A binder for this site on a bacterial DUF4365 domain-containing protein has to cover a surface of helices and loops where aromatic and aliphatic side chains lie among charged ones. The chemical problem is to bury the nonpolar groups while leaving the polar ones either water or a partner. The starting design is a 67-residue minibinder with two helices.

Target sequence: MNNNWSKLSHLQLGKYGEYFAKMEFTKAGFDVYTSEVDDKGIDFVIRKNDSEHYDVQVKSVRNYNYVFMRKEVFHLKENMLLALIIFEEDALPTLCLVPSLEWSIMEHKFFCDNDYKNKKSKPEWGLKLNKNNAKEFKGIYEFNKQIKTFN

Starting binder sequence: NEAEEKFMSFFKQIESAAEEYLSEVRNGKSSEELSQEKYDLFLSLLLQLNKFMKELEEEEEEEEEEN

Modelled complex:
């Protein structure tokens, strides 16, 4: 019973995070397009006016923990974005927007590259989110700051 | 059980608030015309759900300590 509730709450936070991200993009004037089949790790696509579209992958985290995206589905390119929703105790969620190209910077304090050469785990792009760096991370990648670069 | 019913009720309300907000674009509203009330309802429901889940986790921790 206890494990079932923990798994259920975690899965549902992902769905609520996706809704929150869609609502925030919509509020900012983007068109949001959802695929009926969520293959390839893209949760939705955004476009503002006649601009190029952006692929958005959504991740949700409770408090501050490591976050990852499989390299096979999260590609480093100009039009691939991570929308990260941070659910904190007793607070409204924080939406962060991170361009995938941030992961092309080697030796970054937030971002890492994990190939797992001789392991069962699949290659991933990592985000080292924790209590010590969260305030700085949110200050840089907060949605409203990041969305201004899309004009 | 009671906890499951309450969780599913939050799920339905959160989804409904989000879908009603997002549907306003399909009904021709611009981003400036979107309902702040539905947006605030969605966030309020998320806060209530987050508090509810915290309470469930605290109850689970107490049970594990007893066992």
């Amino acid at each position: 019973m206890n494990n079932n509730w923990s798994k259920l709450s975690h899965l549902q936070l992902g769905k609520y995070g996706e809704y929150f991200a869609k609502m925030e993009f919509t509020k900012a004037g983007f068109d949001v397009y959802t695929s009926e089949v969520d293959d390839k790790g893209i949760d939705f696509v955004i476009r503002k006016n006649d601009s190029e579209h952006y692929d958005v992958q959504v991740k949700s985290v409770r408090n501050y923990n490591y976050v990852f995206m499989r390299k096979e589905v999260f590609h480093l390119k100009e039009n691939m974005l991570l929308a990260l929703i941070i659910f904190e105790e007793d607070a409204l969620p924080t939406l962060c927007l991170v361009p995938s190209l941030e992961w092309s910077i080697m030796e970054h304090k937030f971002f890492c590259d994990n190939d797992y050469k001789n392991k069962k785990s699949k290659p991933e792009w990592g985000l080292k989110l924790n209590k010590n760096n969260a305030k700085e991370f949110k200050g840089i990648y907060e949605f409203n700051k990041q969305i201004k670069t899309f004009n | 059980n009671e906890a499951e019913e309450k969780f599913m009720s939050f799920f339905k309300q959160i989804e409904s608030a989000a879908e009603e907000y997002l549907s306003e674009v399909r009904n021709g509203k611009s981003s400036e015309e979107l309902s702040q009330e539905k947006y605030d309802l969605f966030l309020s429901l998320l806060l209530q759900l987050n508090k509810f889940m915290k309470e469930l986790e605290e109850e689970e921790e107490e049970e594990e300590e007893e066992n």

All structures and binding effects described here are computed by a model rather than measured.

## Step 1: E4M

Predicted affinity for the E4M variant stays about the same. In the binder's first helix, E4 lies against target W5, and methionine reaches target L8 as well. Elsewhere, the salt bridge from binder K54 to target D90 is lost, which may offset the added packing. The replacement is not kept.

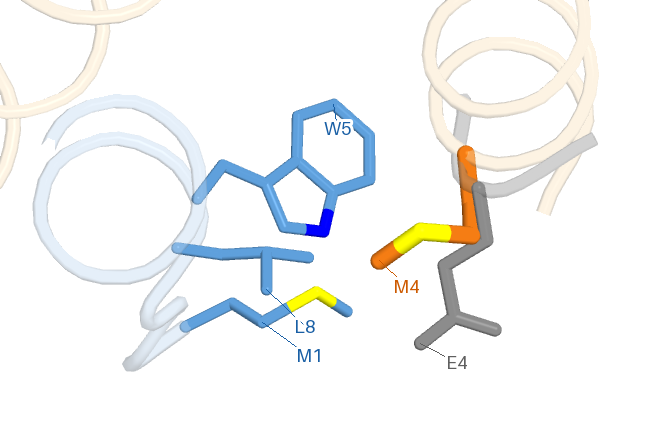
E4M beside target M1, W5 and L8, with the old side chain in gray, the new one in orange and target residues in blue. These views use one predicted model apiece and draw its polar contacts as dashes; only those that persist from model to model count as bonds in the text.

## Step 2: E4T, E60D

After E4T and E60D, the modelled interface is plausibly as stable as before. The shorter threonine only grazes target W5, while position 60, late in the second helix, trades target N2 for M1. Neither original contact seems critical, and the starting design stands.

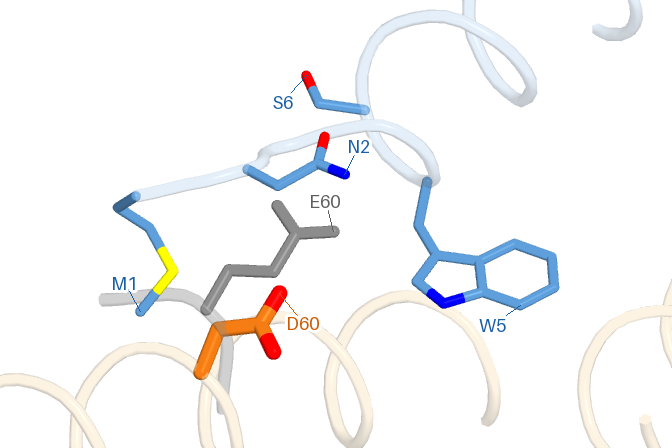
E60D with target M1, N2, W5 and S6.

## Step 3: L46I, L49F

With L46I and L49F, the binder is predicted to grip the target better. Both second-helix leucines rest on target Y16. Their successors keep that contact, with I46 adding target F87 and P93 and F49 adding target L13. Binder Y39 also meets target K27. Fuller coverage of the nonpolar patch probably explains the gain, and both replacements are carried forward.

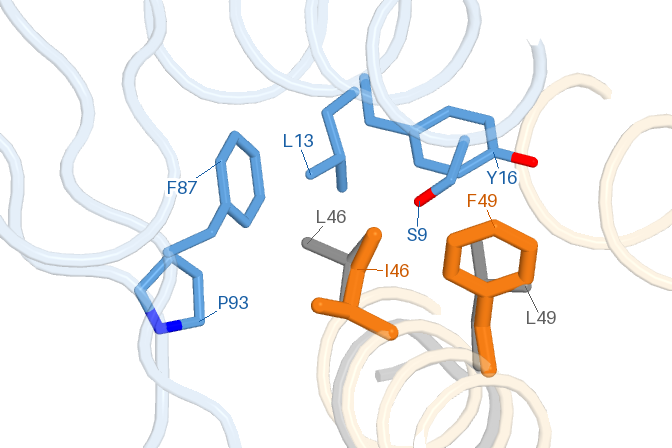
L46I and L49F with target S9, L13, Y16, F87 and P93.

## Step 4: E4I, S31L, N50D, E64N

Applied to the best design so far, E4I, S31L, N50D and E64N are together neutral for predicted binding. Binder I4 stays on target W5, L31 in the binder's loop touches target G29, and D50 forms a salt bridge with target R62. Position 64 loses its hydrogen bond to the backbone of target M1. Gains and losses may cancel, and the set is dropped.

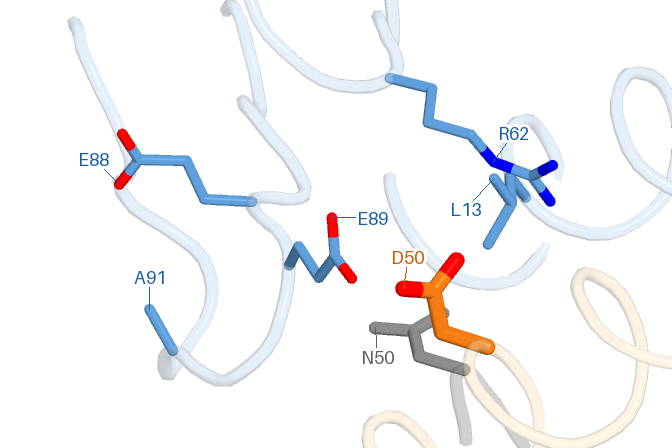
N50D with target L13, R62, E88, E89 and A91.

## Step 5: F7L, K29E, L34E, L43K

The variant with F7L, K29E, L34E and L43K shows reduced predicted binding. Position 7 gives up target L8 and Q12, position 34 leaves target T26, and position 43 loses target P93. Position 29 has no lasting contact in either form. A charged lysine against nonpolar target F20 and L92 is one likely cost. New contacts elsewhere, including a hydrogen bond from binder Q36 to target K27, do not compensate, and the variant is discarded.

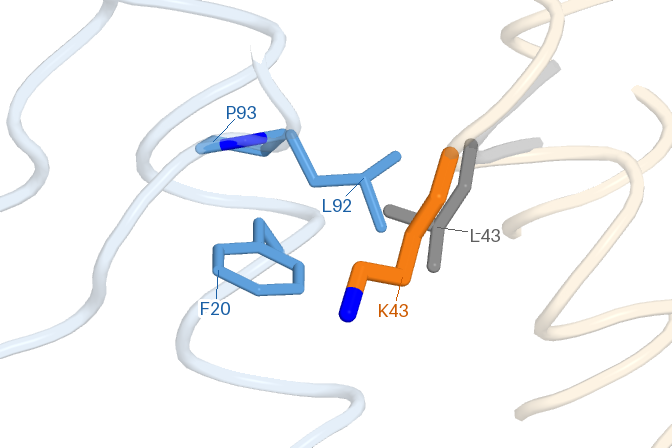
L43K with target F20, L92 and P93.

## Step 6: E4N, L43R

Predicted affinity goes down with E4N and L43R. Binder L43 covers target F20, L92 and P93, whereas arginine retains only L92. Binder N4 hardly reaches target W5, but a similar loss is tolerated in step 2. Position 43 is thus the likelier cause, consistent with a patch that prefers hydrocarbon to charge. Neither replacement is kept.

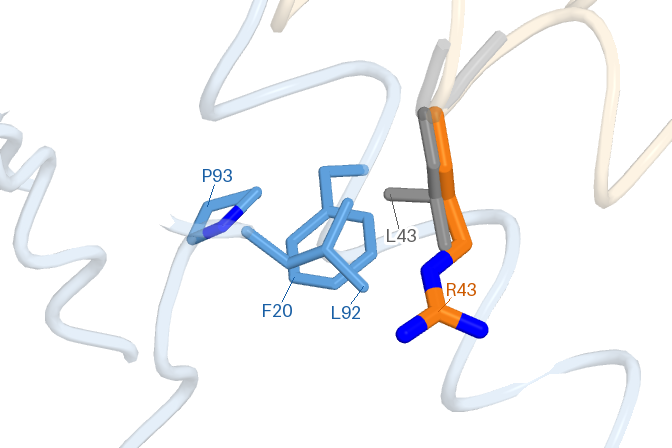
L43R with target F20, L92 and P93.

## Step 7: F7L, Q36V

The computed interface after F7L and Q36V is about as stable as before. Leucine again holds target W5 while releasing target L8 and Q12, and valine removes only a marginal contact with target K27. This suggests that F7L is not the main liability in step 5. The best design so far is unchanged.

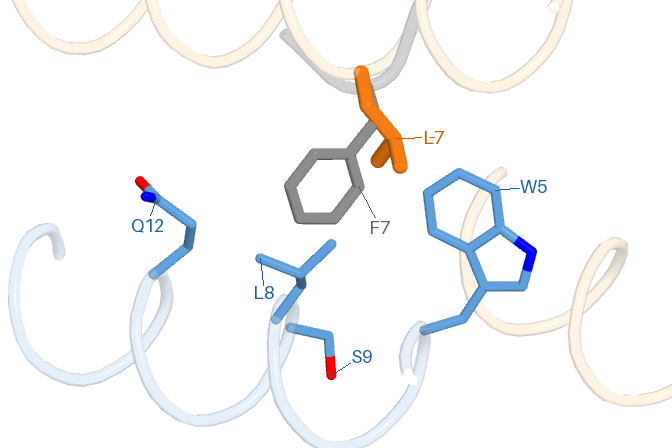
F7L with target W5, L8, S9 and Q12.

## Step 8: E19A, L34V

With E19A and L34V, the binder is expected to hold the target far less well. Alanine removes the hydrogen bond and packing between binder E19 and target Y19, and the shorter valine in the loop falls away from target T26. Binder Y21 and V25 now touch T26 without repairing the loss. Either replacement could be responsible, and both are rejected.

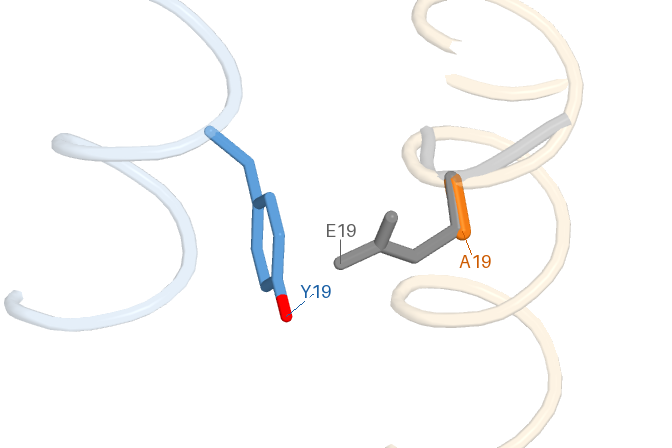
E19A with target Y19.

## Step 9: M8L

On the best design so far, M8L is predicted to be binding-neutral. Neither side chain at this first-helix position makes a persistent contact with the target, which fits the lack of effect. Methionine stays.

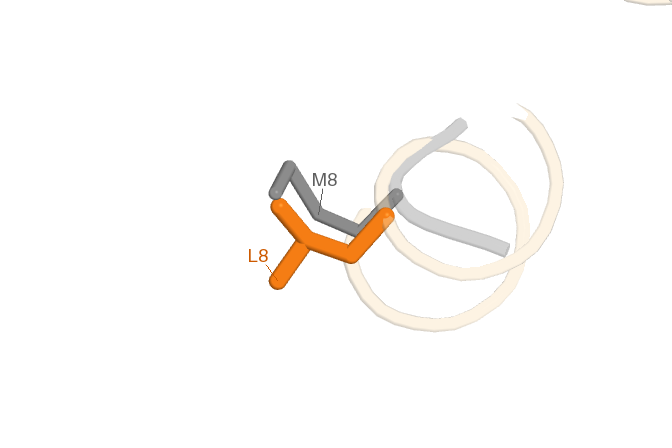
M8L, with no target residue near enough to be drawn.

## Step 10: F7L, I46L

The variant with F7L and I46L shows essentially unchanged binding in the model. Position 7 again keeps only target W5. Leucine at 46 retains target Y16 and F87 but loses P93, while binder F49 gains target Q12. Tolerance of this reversal hints that L49F matters more in step 3, although F7L complicates the comparison. The pair is not adopted.

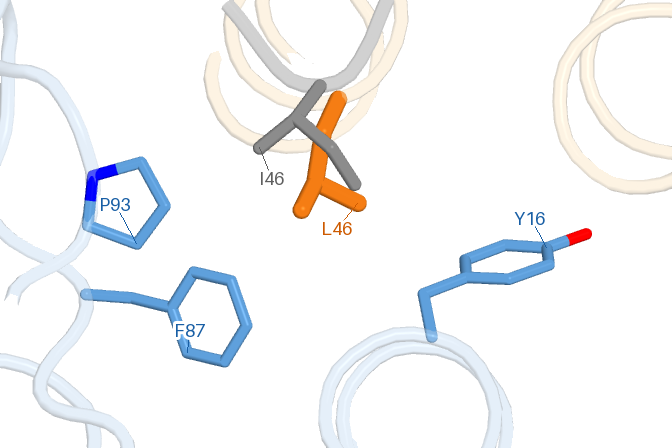
I46L with target Y16, F87 and P93.

## Step 11: F11L, F42L, K54R, E60R

Predicted affinity falls sharply with F11L, F42L, K54R and E60R. Beforehand, binder F11 lies on target Q12 and Y16, F42 covers target Y19, F20 and M23, K54 pairs with target D90, and E60 is peripheral. The variant cannot be placed reliably on the target, so its contacts are unknown. Removing two central aromatic rings is a plausible but untested cause. All four replacements are discarded.

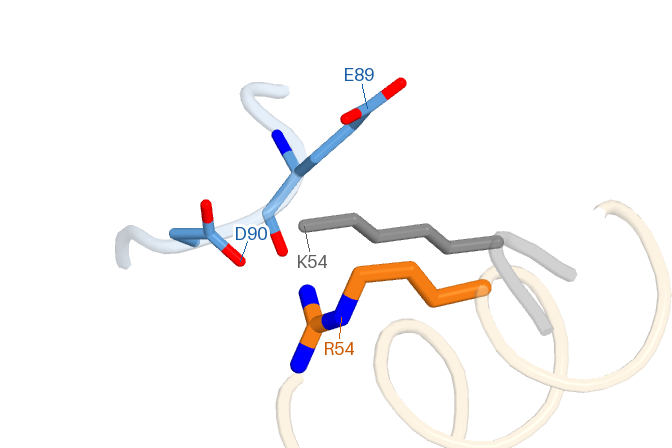
K54R laid onto the earlier design's pose, with target E89 and D90.

## Step 12: F11W

After F11W, the predicted interface is plausibly as stable as before. Tryptophan keeps target Q12 but loses target Y16, so the larger ring appears to add no useful packing. Phenylalanine is retained.

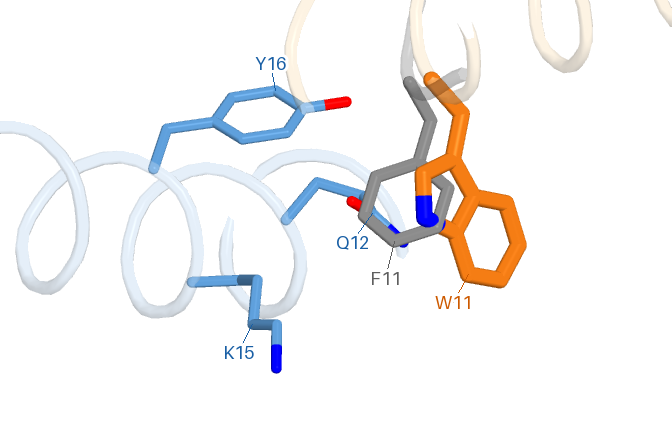
F11W with target Q12, K15 and Y16.

## Step 13: M53V

With M53V, the modelled binder grips the target better. Methionine in the second helix touches target W5 and S9, and valine only S9. Elsewhere, a hydrogen bond involving the backbone appears between binder F11 and target Y16, and binder F49 reaches target Q12. The smaller side chain may let these residues settle more closely on the target. M53V is carried forward.

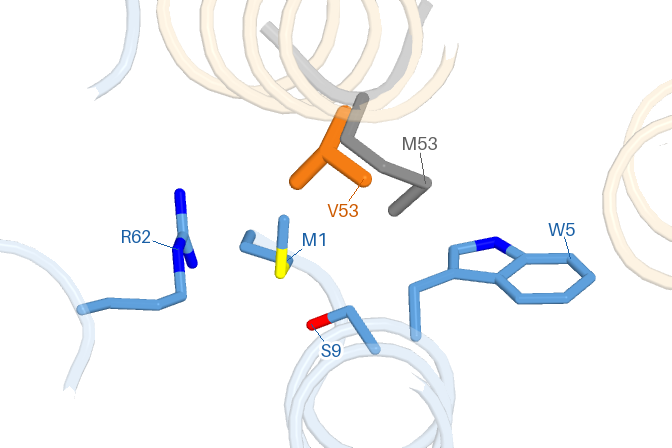
M53V with target M1, W5, S9 and R62.

## Step 14: F7L, I46L, L47A, F49L

Applied together, F7L, I46L, L47A and F49L disfavor predicted binding. Position 7 retains only target W5, and position 46 keeps its partners. Binder A47 loses target A91, and L49 loses target S9 and Q12. The hydrogen bond between binder F11 and target Y16 also disappears. Because the first two replacements are neutral in step 10, albeit before M53V, the smaller side chains at 47 and 49 are the likelier causes. The set is rejected.

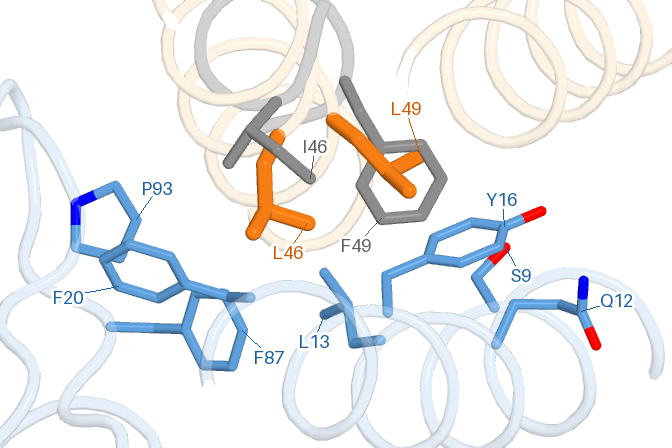
I46L and F49L with target S9, Q12, L13, Y16, F20, F87 and P93.

## Step 15: F7L, M8L, F11Y, V25N

The variant with F7L, M8L, F11Y and V25N shows improved predicted binding. Here binder L7 keeps target W5, L8 and S9 and a backbone hydrogen bond with target Q12. Binder Y11 preserves the contacts with target Q12, K15 and Y16. Binder L8 now meets target L8, and N25 rests on target T26, which valine only brushes.

The second helix loses some contacts, including the salt bridge from binder E57 to target R62. Closer seating of the first helix may outweigh this, but no single replacement can be credited. All four are carried forward.

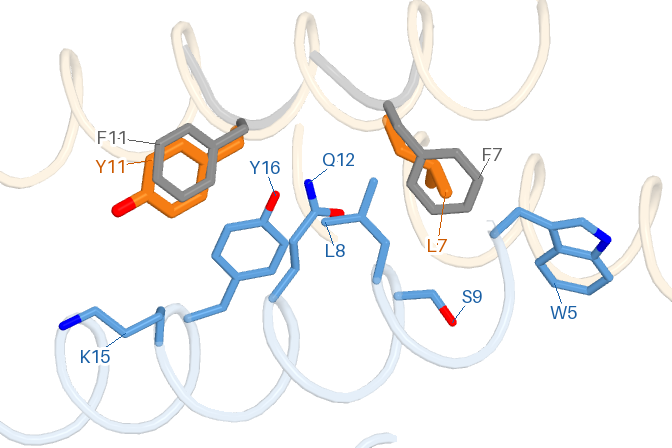
F7L and F11Y with target W5, L8, S9, Q12, K15 and Y16.

## Step 16: I14Q, L47W

Predicted affinity drops steeply with I14Q and L47W. Binder I14 lies against target Y16, and L47 against target A91 and L92. The variant yields no trustworthy bound structure for comparison. Glutamine may bring a polar group into nonpolar packing, or tryptophan may crowd the target loop. Neither is kept.

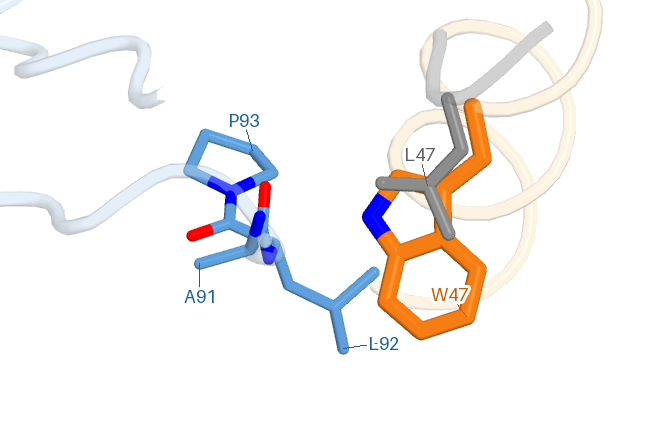
L47W laid onto the earlier design's pose, with target A91, L92 and P93.

## Step 17: N1S

With N1S, the binder's predicted grip is about the same. Its first residue has no stable contact with the target before or after, and the replacement is not adopted.

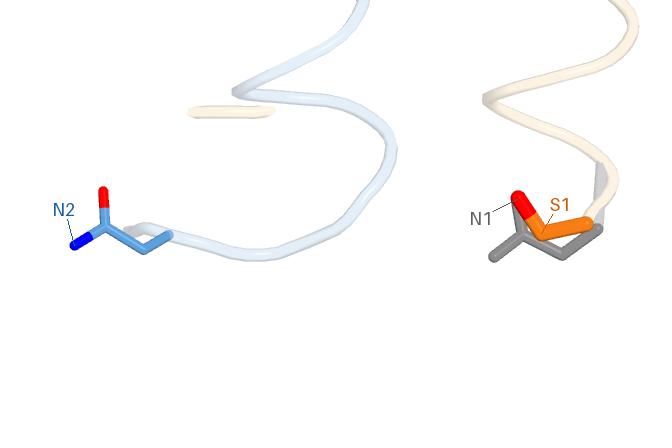
N1S with target N2.

## The resulting design

The best design overall comes from step 15, and its predicted binding is far better than that of the start. It carries F7L, M8L, F11Y, V25N, L46I, L49F and M53V, and its interface is modelled with confidence.

Final binder sequence: NEAEEKLLSFYKQIESAAEEYLSENRNGKSSEELSQEKYDLFLSLILQFNKFVKELEEEEEEEEEEN

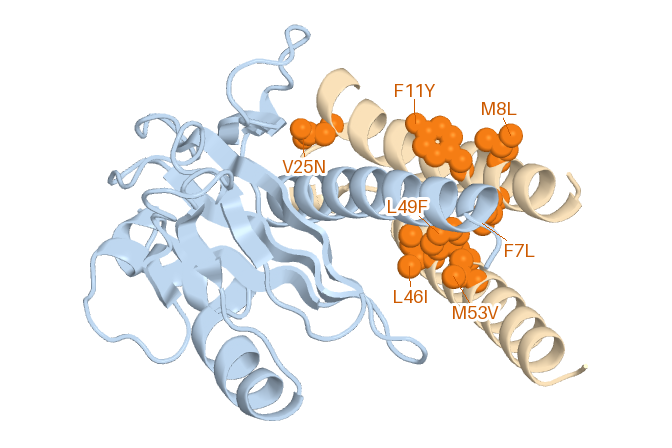
The whole final complex, with the target in pale blue, the binder in pale orange and side chains that differ from the start as orange spheres.

The predictions favor broad nonpolar coverage of the target helix bearing Y16, Y19, F20 and M23 and of the nearby stretch from F87 to P93. The binder supplies it with aromatic rings at 11, 42 and 49 and aliphatic side chains at 14, 43, 46 and 47. Compact valine is preferred to methionine at 53, and leucines at 7 and 8 suit the region around target W5 and L8 in the final combination. Around this core, binder E15 and E19 hydrogen-bond to target Y19, and binder L34 covers target T26.

The predictions argue against positive charge at binder position 43. They also disfavor shortening 19 and 34 together, and the combinations that remove the rings at 11 and 42, shrink 47 and 49, or pair a polar 14 with a bulky 47, although individual effects remain unresolved. The replacements tried at peripheral binder positions 1, 4 and 60 offer no predicted gain.